Biochemist: The target is a GFA family protein from Pleomorphomonadaceae, possibly just one domain, and the binder is a 70-residue minibinder.

Target: MTGHVLTGGCLCGSIRYEFDASEAVVDLCHCATCRKSTGGATVAWAQVKPSAFALTRGVPAKYQSSSKGWRHFCGRCGGQLFMSDPAGHSIGVTVGSLDDADAVTLSAHGWDGSRPRWLCLSDDLPRYPADPPYDEVD

Starting design: GEEEEIERRYTNPEIRDGYRIYRRMRRLIAEYKEENADEGEDGEEYVEWLLRNAAAYFRRRVRQALAAEQ

The predicted pose of the binder on its target:
């Protein structure tokens, strides 16, 4: 019955997941924490309700990157997979860990003031100084 | 009543699939807990979060399946 399930996992295959993407909100986060945790210039996240997300192989290692947030990654290959919010707002799945990265559509930019100046983006999407307001999307 | 609700749960293919995924998560979490028993309070907190998430996942699957029958 879930009409829009997306799948993904780490590079080595030890960790796999799936989620119902029907209500997913996808944004680019330009913050320094995202850069340092992944080594990428920016990170695209698919934000979903925690109840829409399931692990299907393995359990990732975790790192607490803020007082109420964990970043989940594969302890074998280092792949960064998802970020959870203990307050229960969302799970952010890294778009780079999806099996089909083209299955999502970007809707906004967060932490745009922290974007490296050489990273030039030309879309007309909303850009926020901090996290986008997910409740206001539809 | 309750007997009809239980029967509906066990015969609905979407609920059965959600339960299968839930049980798989429970097995993964149990294995993780055994392999990481020496992580102390941080490890216990993570296991509790994983278990709560797994339960919430299954409840969502049940709600969605029942709503689709309407």

How does it sit?

Structural biologist: Mainly on its second and third helices. Binder Met25, Leu28 and Tyr32 lie along target residues 54 to 59, Tyr46 and Trp49 meet the target's Trp70 and His72, and Tyr57 covers target residues 52 to 54. Binder Glu39 and Arg60 form salt bridges with target Lys62 and Asp20, respectively. All structures and outcomes here are computed, and no binding has been measured.

Biochemist: Each step makes replacements in the parent sequence, the best binder so far. Is L50G+Y57W expected to enhance or reduce affinity?

Structural biologist: To reduce it greatly, with no reliable pose left. Tryptophan may be too bulky where Tyr57 lies against target Ala52, Phe53 and Ala54, while glycine may destabilise the third helix.

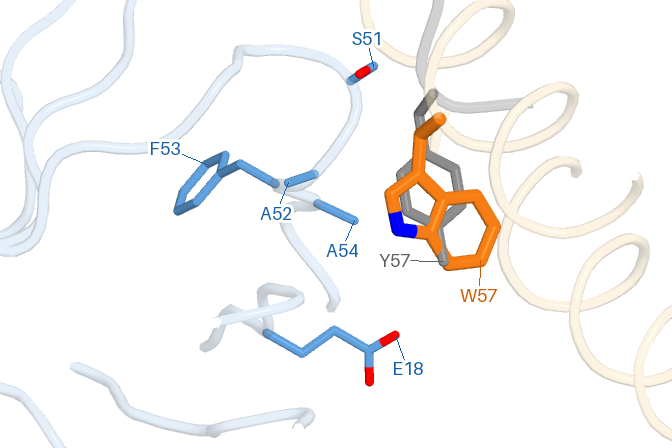
Y57W near target Ala52, Phe53 and Ala54, with the old side chain gray, the new one orange and target residues blue. The close-ups each come from a single predicted structure, whose polar contacts are dashed; only those that persist from model to model count as bonds in the text.

Biochemist: Is M25Q+E34R a stronger binder?

Structural biologist: Yes, it is predicted to be, and it becomes the parent sequence. Gln25 keeps methionine's contact with target Ala54 and adds a hydrogen bond to the target's Leu55 backbone. That may explain the gain, though Arg34, which has no lasting target contact, could contribute.

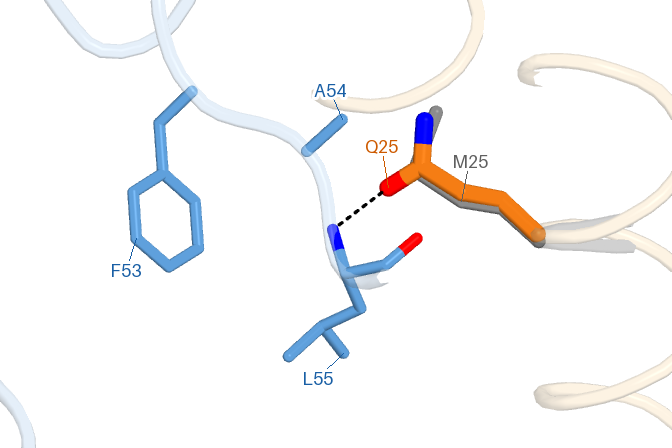
M25Q beside target Ala54 and Leu55.

Biochemist: Does E41P+R60Y+Q64V lose or gain affinity?

Structural biologist: It loses heavily in the prediction. Tyr60 trades the salt bridge with target Asp20 for a hydrogen bond, Val64 cannot hydrogen-bond to that aspartate, and binder Gln25 loses its backbone bond. Pro41 makes no steady contact but could disturb its helix.

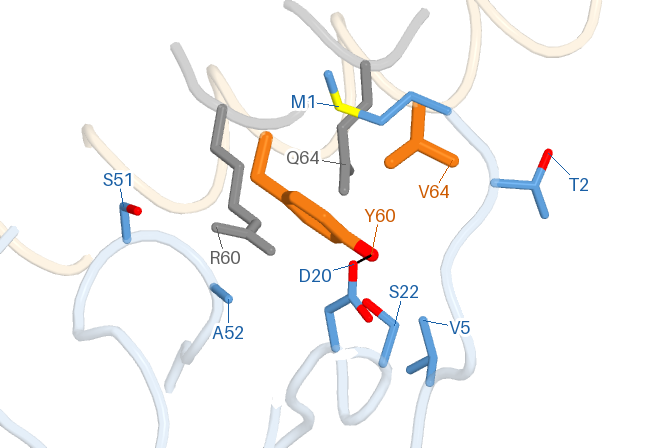
R60Y+Q64V near target Met1 and Asp20.

Biochemist: Does R24W+W49Y+Y57S push affinity up or down?

Structural biologist: Far down, by the model, which cannot place the binder confidently. In the parent sequence, Arg24 touches target Thr56, Trp49 rests on target His72, Ser84 and Ile91, and Tyr57 hydrogen-bonds to target Glu18. Shrinking both aromatics plausibly removes too much packing.

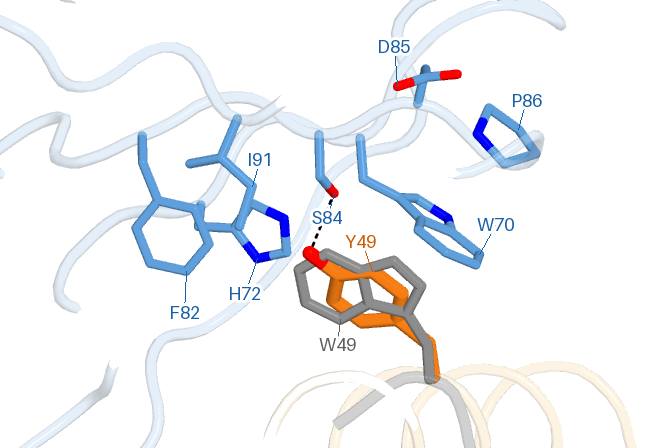
W49Y near target His72, Ser84 and Ile91.

Biochemist: How would you categorise W49F+A56E?

Structural biologist: As strongly affinity-reducing in the prediction. Phe49 keeps target Ser84 and Ile91 but misses His72, suggesting that the larger indole is needed to span this patch. Glu56 still touches target Ser51, as alanine does, but may share the blame.

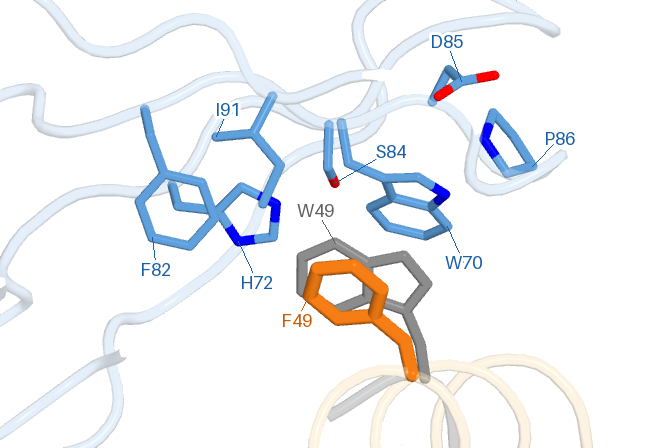
W49F near target His72, Ser84 and Ile91.

Biochemist: Does L28F+Y46S+R61L hold on as well as before?

Structural biologist: No, it is modelled as far weaker, without a dependable pose. Serine cannot match Tyr46, which hydrogen-bonds to the target's His72 and Pro60 backbone and packs against its Val59 and Lys62. Phe28 might also crowd target residues 55 to 58. Arg61 has only a marginal contact to lose.

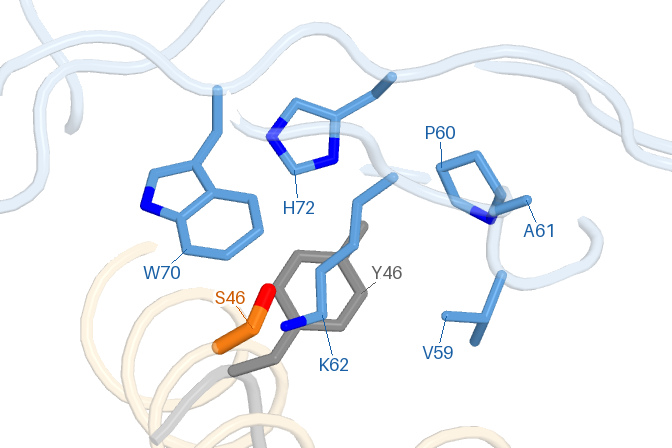
Y46S near target Pro60, Lys62 and His72.

Biochemist: What is expected of I21L+L28M+E45R?

Structural biologist: Enhanced affinity, so this is the new parent sequence. Leu21 settles against target Thr56, which isoleucine does not, and Met28 keeps leucine's contacts. Where glutamate only grazes target Trp70, the longer Arg45 packs against it and hydrogen-bonds to target Gln64. Binder Asn53 also gains bonds to the target backbone at Pro50 and Phe53. No replacement can be credited alone.

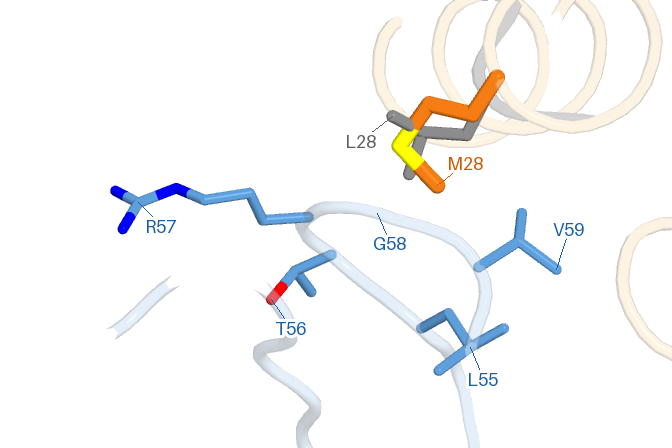
L28M along target Leu55 to Val59.

Biochemist: Does R23V+D42S bind more strongly?

Structural biologist: No, about as well in the model, so the parent sequence stays. Binder position 23 has no stable contact, and either residue at 42 only brushes target Lys62.

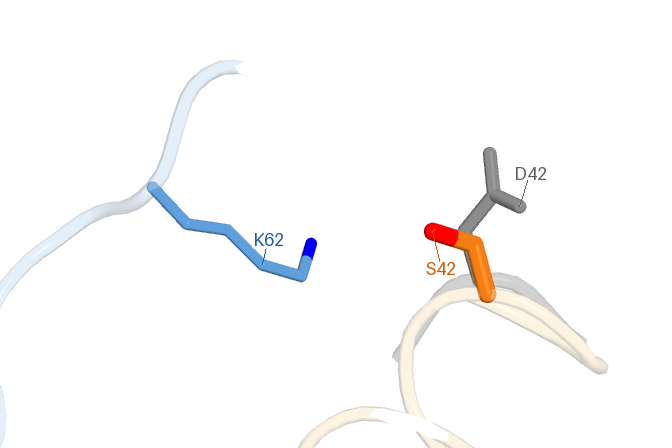
D42S near target Lys62.

Biochemist: Is there a gain or a loss with Y10F+Q64V?

Structural biologist: Neither is predicted. Binder position 10 is in a loop without steady target contact. Val64 exchanges the hydrogen bond to target Asp20 for packing on target Met1, so that bond appears dispensable.

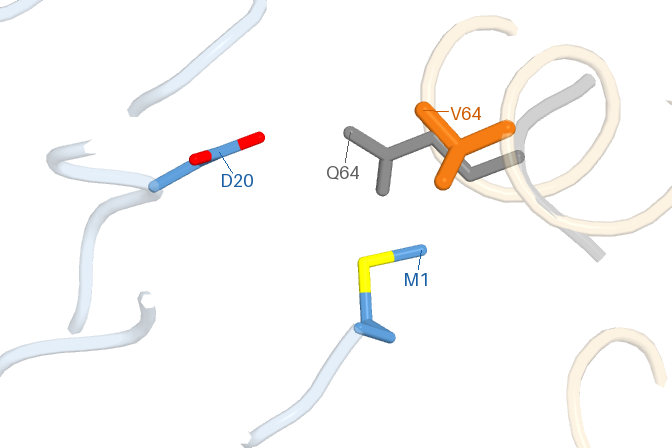
Q64V near target Met1 and Asp20.

Biochemist: Which way does Y32F+D42N+N53W move affinity?

Structural biologist: Down, as computed. Phe32 keeps target Val59, and Asn42 remains marginal. Trp53 reaches target Phe82, Ser84 and Ile91, but gives up asparagine's backbone bonds, while binder Arg45 and Tyr46 lose target Trp70. The added bulk may displace useful contacts.

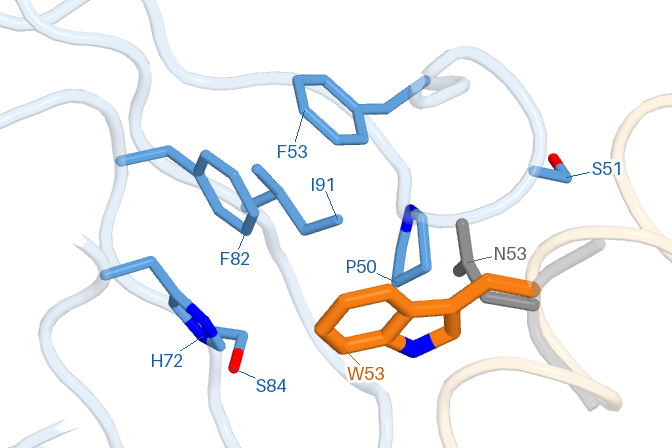
N53W near target Phe53, Phe82 and Ile91.

Biochemist: Which category fits R24L+Q25F+Y57S?

Structural biologist: Affinity-reducing by a wide predicted margin, with no trustworthy pose. Arg24 now hardly meets the target, but Phe25 cannot make glutamine's bond to target Leu55, and Ser57 lacks the ring that covers target residues 52 to 54. Either loss could matter.

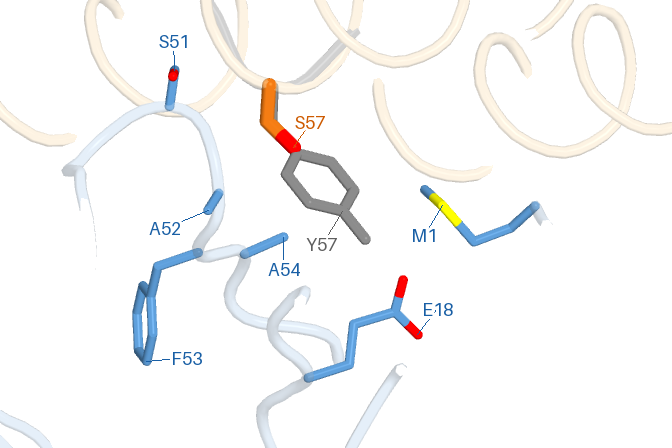
Y57S, laid onto the earlier design's pose, near target Glu18 and Ala52 to Ala54.

Biochemist: Does R52I+R60W+R61E keep its hold?

Structural biologist: It is expected to hold less well. In the parent sequence, Arg60 and Arg61 pair with target Asp20 and Glu18, respectively. Both salt bridges go, and Glu61 puts like charges together, which probably suits this acidic patch poorly. Binder position 52 has no steady contact either way.

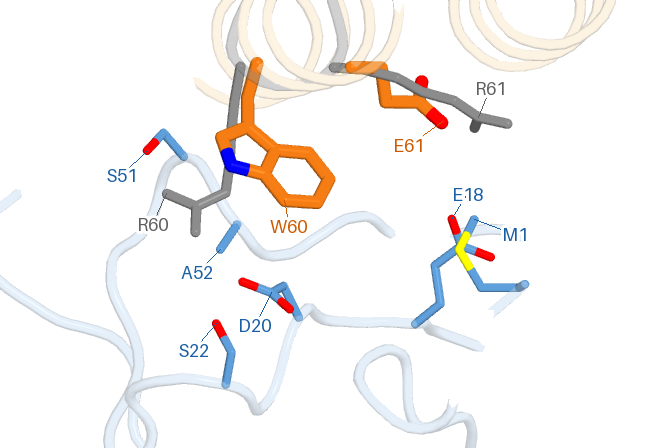
R60W+R61E near target Glu18 and Asp20.

Biochemist: Should Y32M+N53M enhance or reduce affinity?

Structural biologist: The model expects a reduction. Met32 still meets target Val59. Met53 packs on target Phe53 and Ile91 instead of bonding to the backbone, and binder Tyr46 loses its bond to target Pro60. Again, packing seems a poor substitute for asparagine's hydrogen bonds.

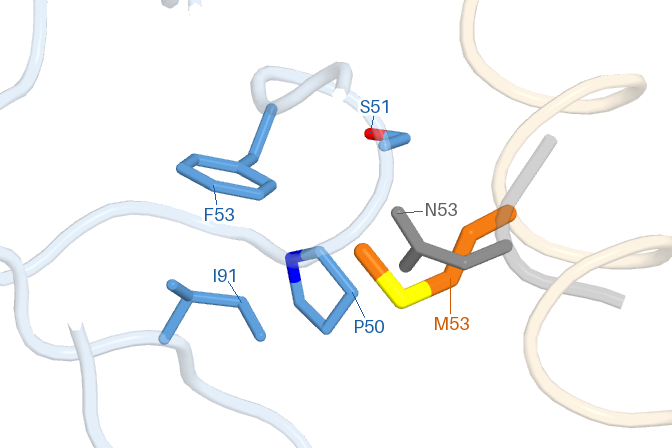
N53M near target Pro50, Phe53 and Ile91.

Biochemist: Is Y10F+R59E any stronger?

Structural biologist: No, predicted binding is much the same. Neither position contacts the target steadily, and binder Asn53 loses its bond to target Pro50 without evident cost.

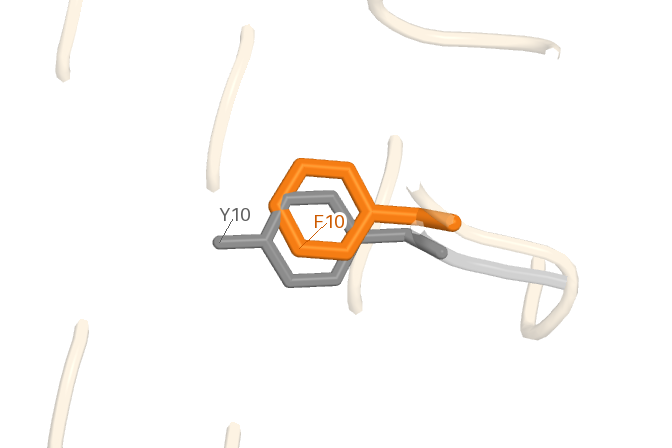
Y10F, with no target residue close enough to be drawn.

Biochemist: Does R60H+Q64V gain or lose affinity?

Structural biologist: Neither, in the prediction. His60 replaces the salt bridge to target Asp20 with a hydrogen bond and still touches target Ser51, while Val64 again meets target Met1. The salt bridge itself therefore seems replaceable.

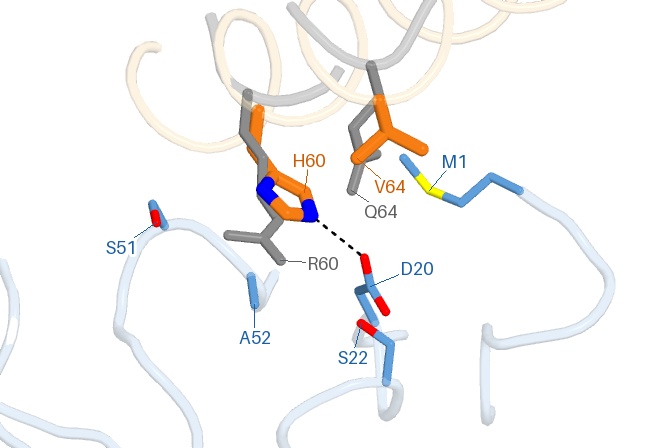
R60H+Q64V near target Met1, Asp20 and Ser51.

Biochemist: Up or down for R24Y+A56S?

Structural biologist: Neither direction, by the model. Tyr24 reaches target Arg57 and bonds to the target's Gly58 backbone, but binder Met28 loses target Thr56 and Arg57, perhaps cancelling the benefit. Ser56 keeps alanine's contact with target Ser51.

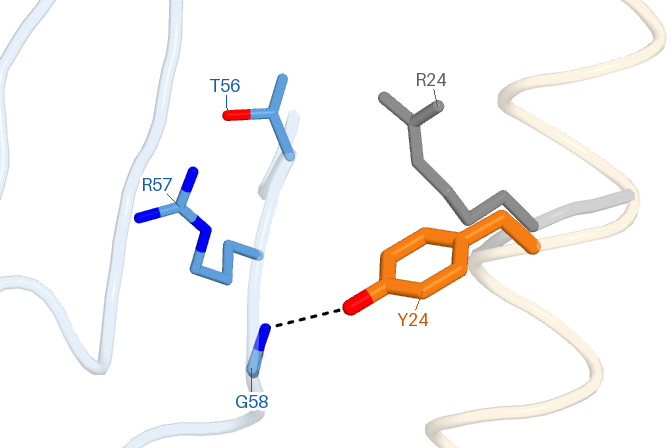
R24Y near target Thr56, Arg57 and Gly58.

Biochemist: How do you classify I29S+Y32M+N53W?

Structural biologist: As sharply affinity-reducing in the model, which finds no convincing pose. Trp53 again removes the backbone-binding amide. Ile29 only skims target Val59 and Tyr32 packs on it, so changing both may further loosen the second helix.

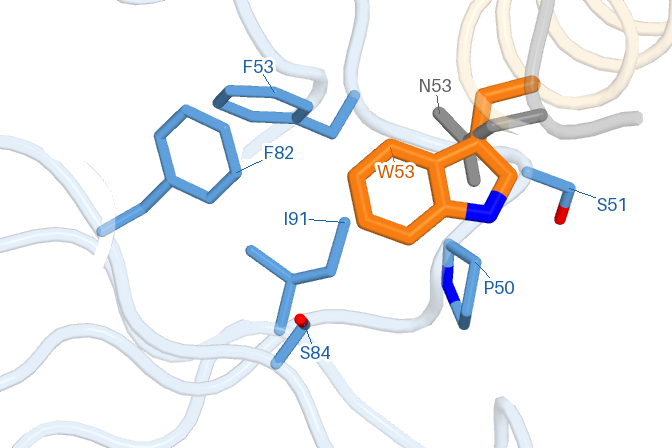
N53W near target Pro50, Phe53 and Ile91.

Biochemist: Does Q25M+R60M hold on equally well?

Structural biologist: No, its predicted hold is weaker. Met25 packs on target Leu55 and Thr56 without the hydrogen bond, while binder Met28 loses both residues. Met60 leaves target Asp20 and Ser51 for Met1. Two polar anchors disappear together, so their costs cannot be separated.

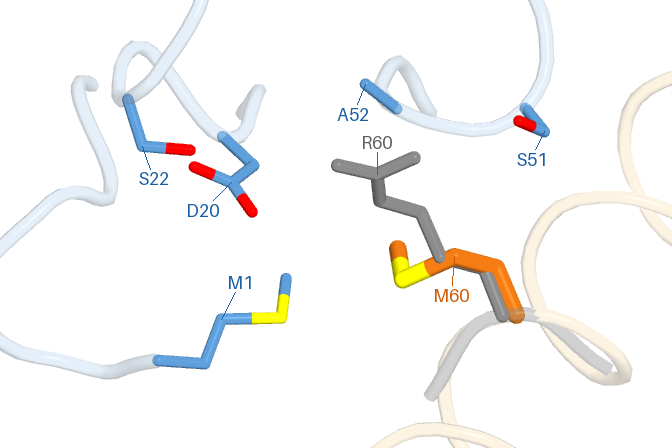
R60M near target Met1, Asp20 and Ser51.

Biochemist: Is A56L+Q64D expected to enhance or reduce affinity?

Structural biologist: Expected to do neither. Leu56 keeps the contact with target Ser51. Asp64 swaps a hydrogen bond for a like charge near target Asp20, yet is tolerated, perhaps because binder Arg60 gains a bond to that serine.

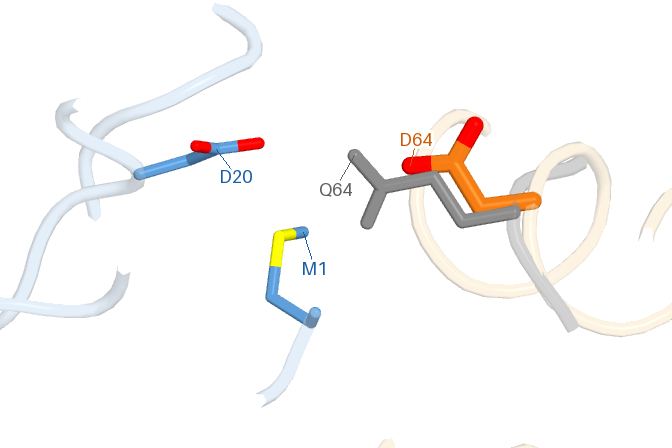
Q64D near target Met1 and Asp20.

Biochemist: Which design is best overall?

Structural biologist: The one carrying I21L+M25Q+L28M+E34R+E45R. It is predicted to bind far better than the start, with a confidently modelled interface.

Final design: GEEEEIERRYTNPEIRDGYRLYRRQRRMIAEYKRENADEGEDGERYVEWLLRNAAAYFRRRVRQALAAEQ

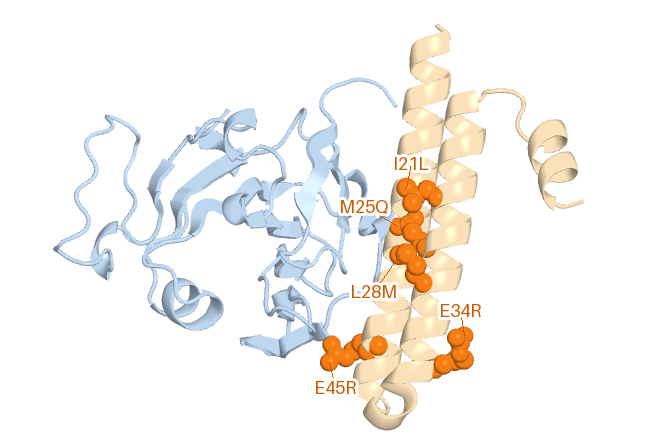
The final complex, with the target pale blue, the binder pale orange and side chains that differ from the start as orange spheres.

Biochemist: What does this target want from a binder?

Structural biologist: The predictions favor keeping three binder aromatics: Tyr46 by target Pro60 and His72, Trp49 across target Trp70, His72 and Ile91, and Tyr57 over target residues 52 to 54. Every variant altering one fares far worse, though always alongside other replacements.

They also favor amides at binder positions 25 and 53 to hydrogen-bond with the target backbone, and Leu21, Met28 and Tyr32 to pack along target residues 55 to 59. Long, basic side chains appear to suit binder position 45, beside target Trp70, and positions 60 and 61, facing target Asp20 and Glu18, although histidine also serves at 60. Binder positions 10, 23, 42, 59 and 64 tolerate the replacements in the neutral variants, without predicted gain.

They argue against shrinking the aromatics, trading the amides for hydrophobic bulk, putting aromatics larger than histidine at binder position 60, or facing target Glu18 with another acid.